# Designing a minibinder for an Rrf2 family transcriptional regulator

Our target is a transcriptional regulator of the Rrf2 family.

Target sequence: MISEDVDYSIRIIRAIFNNGEDKPIDAKMILKSEDIPILTLYRLLRKLCANNILTFNKEDGKTYMLNVSLDTISLRTIVEVIDGKIYINKCTRYVSNCSNCLKGCKVNRELLEIEKEIYKLLSRKSIRQILE

Starting minibinder: SFDLANMSESEQVKMVIDMIEFLLEMVESGDVDAEQVMSWLENDFIEDLSPEVKEALKEYAEDKLKNGNLSSKQKKLLEEFIKKLSS

Structure prediction before any mutation:
Amino acid sequence: MISEDVDYSIRIIRAIFNNGEDKPIDAKMILKSEDIPILTLYRLLRKLCANNILTFNKEDGKTYMLNVSLDTISLRTIVEVIDGKIYINKCTRYVSNCSNCLKGCKVNRELLEIEKEIYKLLSRKSIRQILE
Amino acid sequence: SFDLANMSESEQVKMVIDMIEFLLEMVESGDVDAEQVMSWLENDFIEDLSPEVKEALKEYAEDKLKNGNLSSKQKKLLEEFIKKLSS
């Protein structure tokens, strides 16, 4: 499912966008424009850096910049970085040892098609298109 | 250059130190209370740190307690942070 962490991560990226994509931003500046719990902010900053969405300036120990163009990422990108793969139910997530899947294959196939449509919708616009 | 693809352990230490300094300022100003911060430290942020990062942060926090000019609220926050790093 799409989590609160995805919403907070979009707020971080929005703060960076509104600050100026080429300008370094620190946590205090993000919190001036976005309502995010402080520990959540730092946890997501770490995760976004670890997944190459942001870079951290090790020389000042406090600022961040985008590491990707906002034209090249979508809501799907953020969801997958933050939450991992989206699954409708356990059957679409865990298909190994599927002796019971033969009985439910038609329903599981329908759920997989729905998952594909969700991914298409999440990929439809770049983050830049959403934020402008 | 954008060659810093992953956060190194030293970068993680610096980021967490920046967070702690910010929380110490906010506790002192009254913008958050220490009990709110303690409930936030229950999340898995601390658990994901490597032992080397945790040890460096513990050394920072212990030095800050020993050598810092801290209020009682700030000391309480750092003491709880050390407890979380040690568990």
């Amino acid at each position: 499912m799409i989590s609160e962490d995805v919403d907070y991560s979009i707020r971080i990226i929005r703060a960076i966008f509104n600050n100026g994509e080429d300008k370094p931003i620190d946590a205090k500046m993000i919190l001036k424009s976005e309502d995010i719990p402080i520990l959540t902010l730092y946890r997501l900053l770490r995760k976004l850096c670890a997944n190459n969405i942001l870079t951290f300036n090790k020389e000042d120990g406090k600022t961040y910049m985008l590491n990707v163009s906002l034209d090249t990422i979508s809501l799907r990108t953020i969801v997958e970085v933050i939450d991992g793969k989206i699954y409708i139910n356990k059957c679409t997530r865990y298909v190994s040892n599927c002796s019971n899947c033969l009985k439910g294959c038609k329903v599981n196939r329908e759920l997989l098609e729905i998952e594909k449509e969700i991914y298409k919708l999440l990929s439809r616009k770049s983050i830049r298109q959403i934020l402008e | 250059s954008f060659d810093l693809a992953n956060m190194s352990e030293s970068e993680q230490v610096k980021m967490v130190i920046d967070m702690i300094e910010f929380l110490l300022e906010m506790v002192e100003s009254g913008d958050v209370d220490a009990e709110q911060v303690m409930s936030w430290l229950e999340n898995d942020f601390i658990e994901d740190l490597s032992p080397e990062v945790k040890e460096a942060l513990k050394e920072y926090a212990e030095d800050k307690l020993k050598n810092g000019n801290l209020s009682s609220k700030q000391k309480k926050l750092l003491e709880e942070f050390i407890k979380k790093l040690s568990s």

All the structures and changes in binding we discuss are a computer model's predictions, not experimental observations.

## 1. M7E, K14E, F22D and L41Y

We begin with four replacements in the binder. M7 rests against the target's R46, C49 and F56, while K14 touches its F56 and G61 and hydrogen-bonds to its K58 backbone. F22 lies against target residues K28, L31 and Y42, and L41 against L39.

This variant comes out far behind the starting design in the prediction, and the model cannot place it with confidence. Putting three acids where greasy side chains or a lysine stood plausibly spoils the packing. The starting design remains our baseline, the best so far.

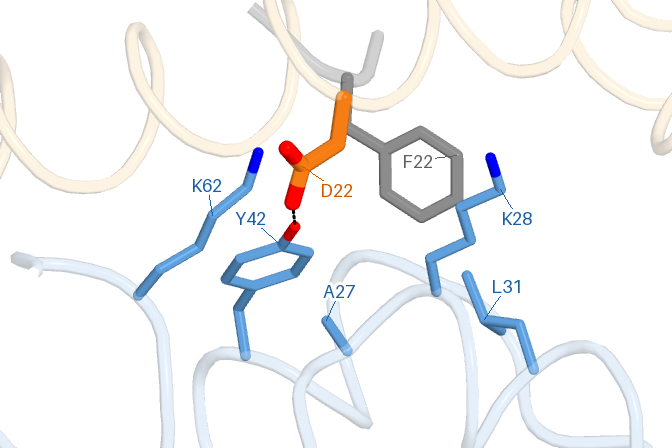
F22D, with the old side chain in gray, the new one in orange, and target residues including K28, L31 and Y42 in blue. Here and below, any dashes link polar atoms that lie close in one sampled model; the description keeps to bonds found in a majority of the models.

## 2. F2N, D18N and P51K

Binder D18 hydrogen-bonds to the target's Y42 and leans on its K62. F2 and P51 have no lasting contact with the target.

The variant comes out ahead in the prediction, and all three replacements enter the baseline. N18 keeps the same partners, so that hydrogen bond does not seem to need a charge. Binder K14 now also rests against target K58, and binder F45 against target R46, but we cannot say which replacement helps.

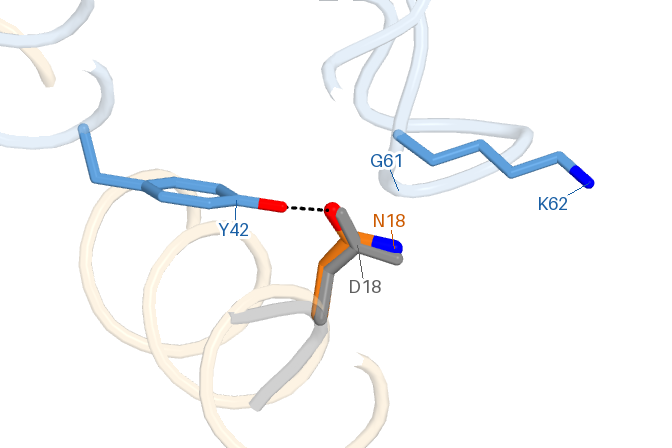
D18N beside the target's Y42, G61 and K62.

## 3. M7L, N18L, M19L and W40F

Binder M7 and N18 have the partners we just met. M19 touches the target's L39 and Y42, and W40 its I38 and L39.

Here the prediction leaves us far behind, without a reliable bound structure. Leucine cannot make N18's side-chain hydrogen bond, and its branched shape may fit poorly where flexible methionines sat. We keep the baseline.

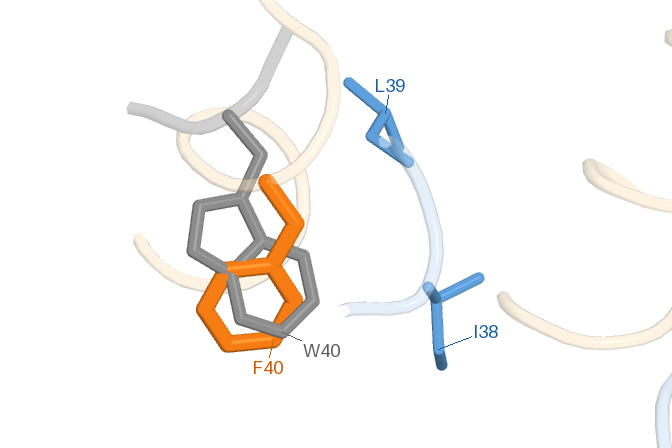
W40F near target I38 and L39, with the variant laid onto the earlier design's pose.

## 4. W40F and D44Y

Now W40F, at the residue touching target I38 and L39, is paired with D44Y, where the aspartate has no regular partner.

The pair comes out ahead in the prediction and gives us a new baseline. The binder shifts its pose. F40 meets the target's L39, Y42 and R43, while Y44 lies against R43 and makes a backbone hydrogen bond to R46. Binder D3 gains a salt bridge to target R46 and binder L4 settles against it, while M7 leaves that arginine.

Aromatic rings pack well along arginine side chains, which may explain the gain, though neither replacement is tested alone.

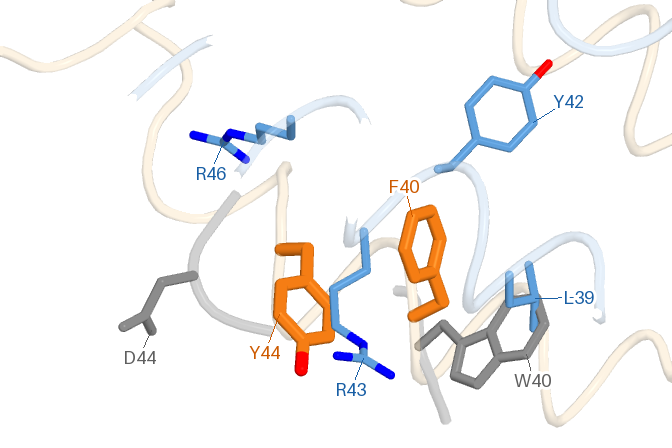
W40F and D44Y with target L39, Y42, R43 and R46, the old binder laid onto the new pose.

## 5. F40V and Y44N

What happens without those rings? Binder F40 spans target L39, Y42 and R43, and Y44 engages R43 and R46.

In the prediction, the variant falls far behind. V40 reaches only L39, and N44 keeps the backbone hydrogen bond but loses the packing. Neither touches R43, which suggests that bulk here matters. Both rings stay.

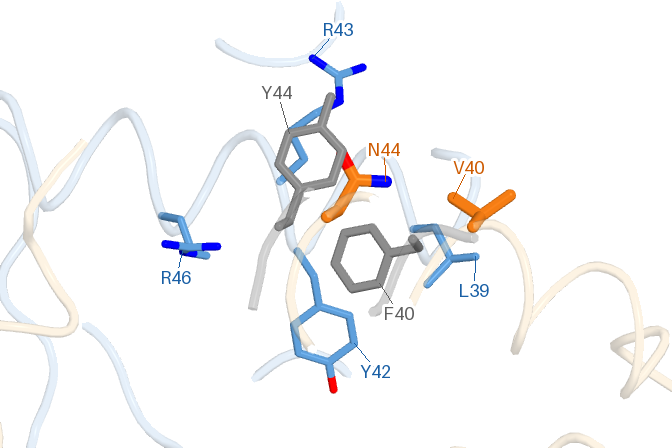
F40V and Y44N facing target L39, Y42, R43 and R46.

## 6. Q36F and F45Y

Binder Q36 only grazes the target's L39, and F45 rests on its R46.

The two come out about level with the baseline in the prediction, so we take neither. F36 still only brushes L39, and Y45 has just a faint contact with R46. The added ring and hydroxyl apparently find little to do.

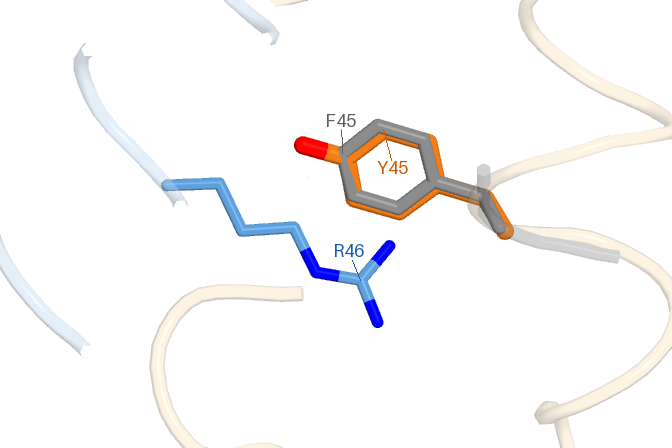
F45Y next to the target's R46.

## 7. E11M, M19Q, E25R and Q36M

Binder E11 touches target K58, M19 lies against Y42, E25 forms a salt bridge with K28, and Q36 skims L39.

This set comes out far behind in the prediction, with no dependable placement, and is dropped. E25R puts a positive charge opposite a lysine, and M19Q makes a hydrophobic contact polar. Either could be costly.

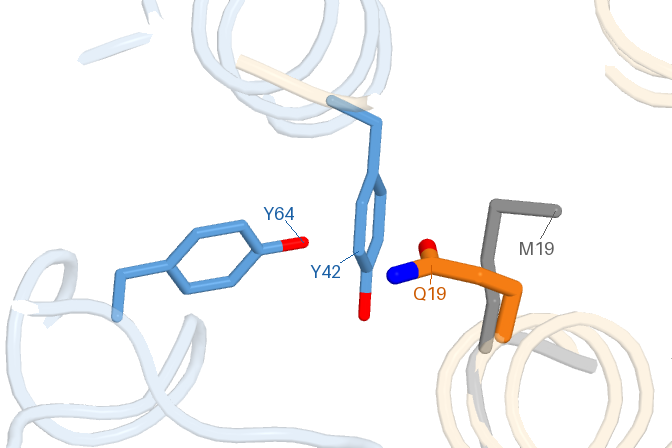
M19Q near target Y42 and Y64, with the variant laid onto the earlier design's pose.

## 8. D3T, M19F and V37E

Binder D3 pairs its charge with target R46, M19 sits against Y42, and V37 is at the fringe of L39.

The prediction puts the variant far behind, and its position on the target is uncertain. Threonine cannot keep the salt bridge, phenylalanine may crowd Y42, and glutamate brings charge near a leucine. The baseline stands.

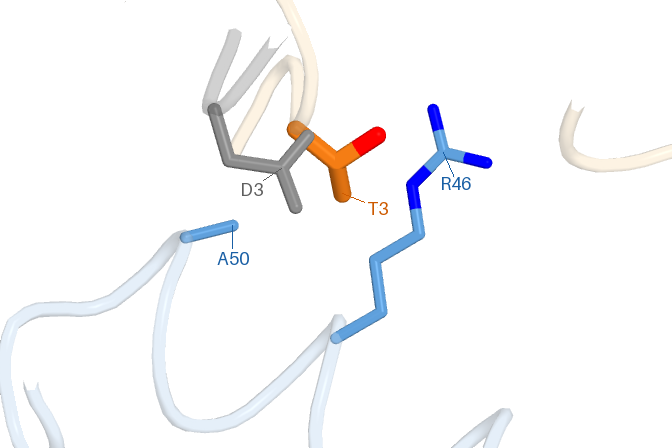
D3T near target R46 and A50, with the variant laid onto the earlier design's pose.

## 9. M7E, M15I, Y44W and F45Y

In the current pose, binder M7 touches target F56 and K58, and M15 touches F56. Y44 engages the target's R43 and R46, and F45 its R46.

The variant comes out behind in the prediction, so we discard it. Yet E7 gains a salt bridge to K58, I15 adds G61, and W44 and Y45 keep their partners. Binder D3 does lose packing against target R46, and binder N6 a backbone hydrogen bond to K58, but the contacts offer no clear explanation. A new salt bridge does not guarantee a better design.

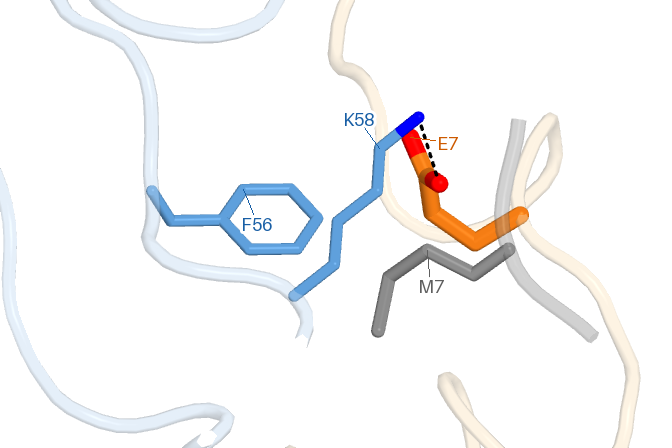
M7E beside target F56 and K58.

## 10. M7W and N18T

Binder M7 lies against target F56 and K58. N18 now hydrogen-bonds to the backbone of target D60 and G61 and touches K62.

We come out roughly even in the prediction, and the baseline is unchanged. W7 keeps both partners, and T18 keeps G61 and K62 but lets go of D60. A large hydrophobic residue and a small hydrogen-bond donor appear to be adequate stand-ins here.

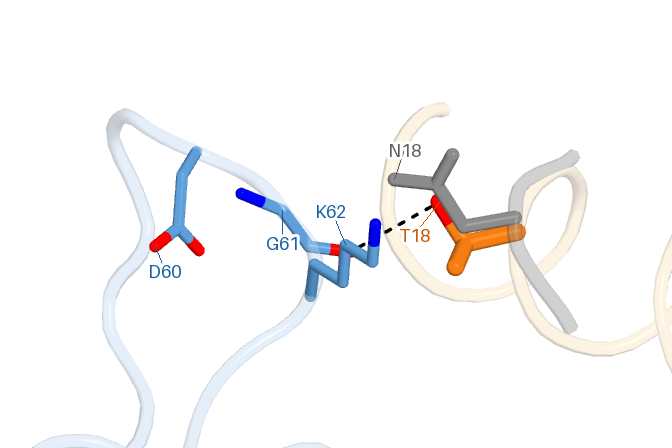
N18T with the target's D60, G61 and K62.

## 11. E11V, V32L, Y60W and E79K

Binder E11 touches target K58, and V32, in a loop, meets I38 and L39. The binder's Y60 and E79 make no consistent target contact.

Together these come out ahead in the prediction, and all four are carried forward. V11 reaches F56 as well as K58, and L32 keeps I38 and L39. Binder N6 and M7 pick up target A50 and C49 respectively, with M7 leaving F56. W60 and K79 still have no steady partners.

Better hydrophobic coverage is a reasonable explanation, though the credit belongs to the group.

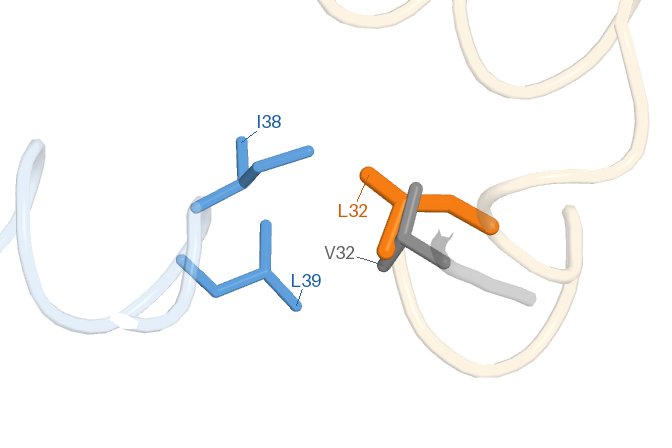
V32L against target I38 and L39.

## 12. S10H and N18T

Binder S10 just brushes target K58, while N18 touches G61 and hydrogen-bonds to its backbone.

The variant lands far behind in the prediction and is set aside. H10 finds no stable partner, and T18 keeps the hydrogen bond without the packing. Binder K14 also loses packing against target K58, as does binder L32 against target I38. Since N18T appeared harmless alongside M7W, we might suspect the histidine, but the baseline has changed too.

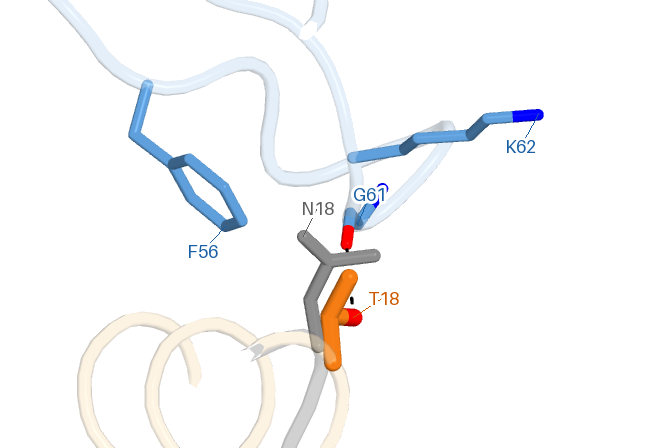
N18T near target F56, G61 and K62.

## 13. L4Y, L32Y and Y44K

Binder L4 rests on target R46, L32 covers I38 and L39, and Y44 engages R43 and R46.

In the prediction this comes out far behind, and we keep none of it. Y4 adds K47, but Y32 hardly reaches I38, K44 loses steady contact altogether, and binder D3's salt bridge disappears. A lysine facing two arginines is probably repelled, and tyrosine may fit poorly where leucine sat.

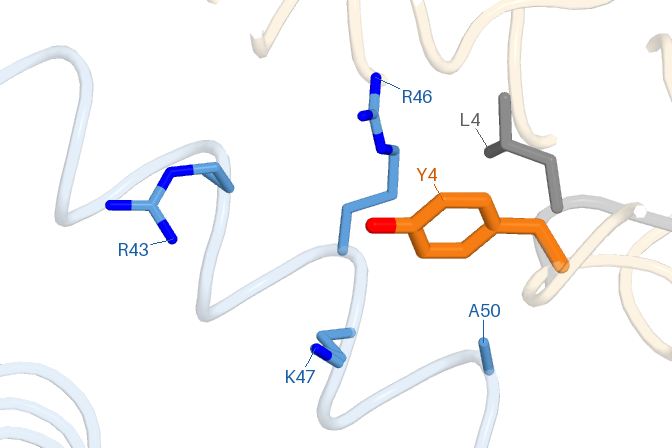
L4Y among target R43, R46, K47 and A50.

## 14. V11K and F45L

Binder V11 sits against target F56 and K58, and F45 against R46.

Far behind is where the prediction places this pair, so the baseline holds. K11 keeps F56 and hydrogen-bonds to T55 but leaves K58, perhaps through charge repulsion. L45 still touches R46, without a flat ring to offer it, and binder D3's salt bridge to that arginine is lost.

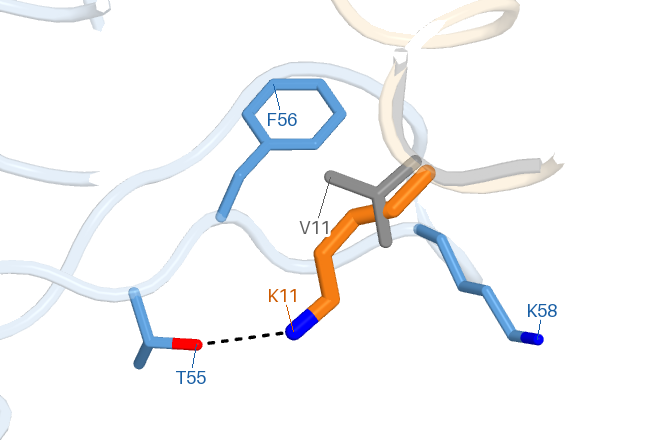
V11K with target T55, F56 and K58.

## 15. S10A, V11A, F22W and D48Q

Binder S10 grazes target K58, and V11 touches F56 and K58. F22 nestles among the target's K28, L31, I38 and Y42, and D48 forms a salt bridge with its R46.

The variant comes out far behind in the prediction and is not kept. W22 adds A27, but A10 has no steady contact, A11 loses F56, and Q48 only skims R46. The lost packing and charge pairing likely outweigh anything the larger ring adds.

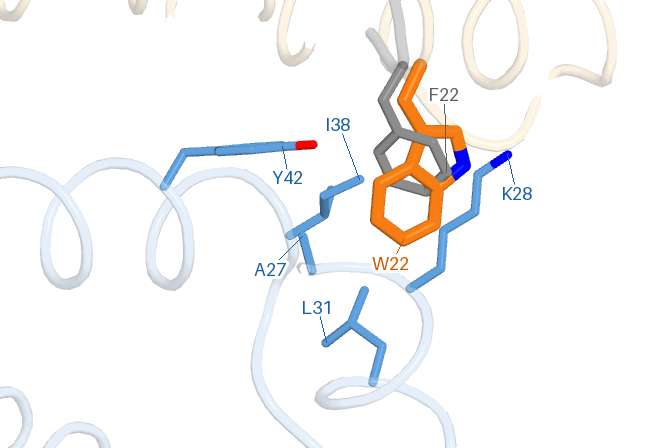
F22W among target A27, K28, L31, I38 and Y42.

## 16. N2E, M7A, M15E and M19L

Binder N2 lightly touches target R46. M7 lies against the target's C49 and A50, M15 against C49 and F56, and M19 against Y42.

The prediction has this variant far behind, with no trustworthy docking arrangement. Shortening M7 and putting a charge at M15 probably strip hydrophobic cover from C49 and F56. We keep the baseline.

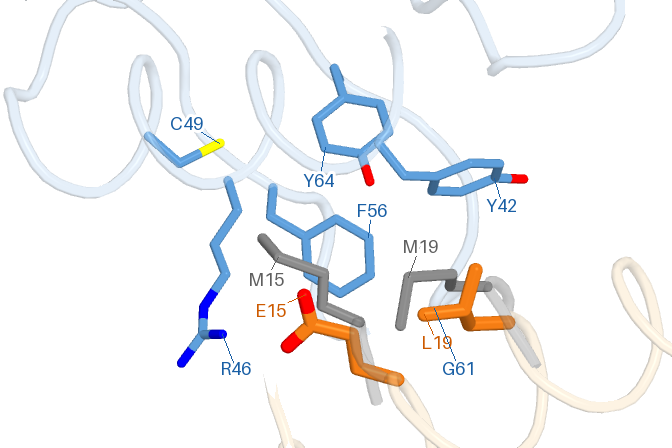
M15E and M19L with target residues including Y42, C49 and F56.

## What this target wants from a binder

The best design is variant 11, which comes out far ahead of the start in the prediction and has a confidently modelled interface. It carries F2N, E11V, D18N, V32L, W40F, D44Y, P51K, Y60W and E79K.

Final minibinder: SNDLANMSESVQVKMVINMIEFLLEMVESGDLDAEQVMSFLENYFIEDLSKEVKEALKEWAEDKLKNGNLSSKQKKLLKEFIKKLSS

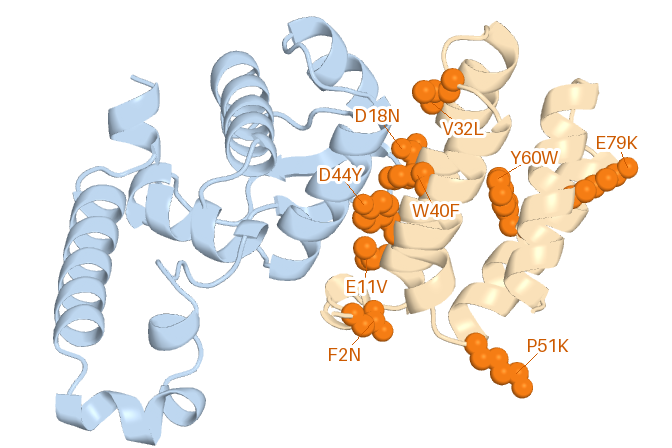
The whole final complex, with the target pale blue, the binder pale orange, and side chains that differ from the start as orange spheres.

The predictions favor hydrophobic cover for two target patches. Binder M19, F22, L23, M26, L32 and F40 cover the one around L31, I38, L39 and Y42, while binder M7, V11 and M15 cover C49, A50 and F56. Every variant that replaces M19 loses its reliable pose, although always alongside other replacements.

Around the target's R43 and R46, they favor aromatic rings at binder positions 44 and 45 and acids at 3 and 48. The best design also keeps binder E25 opposite target K28, and a small polar residue at 18 to hydrogen-bond with the target's G61 backbone.

Since replacements always come in groups, these preferences are inferences. The predictions argue against shrinking the rings at binder positions 40 and 44 together, putting acids at 15 or 22, giving up the salt bridges, and pointing positive charges at the target's lysines and arginines.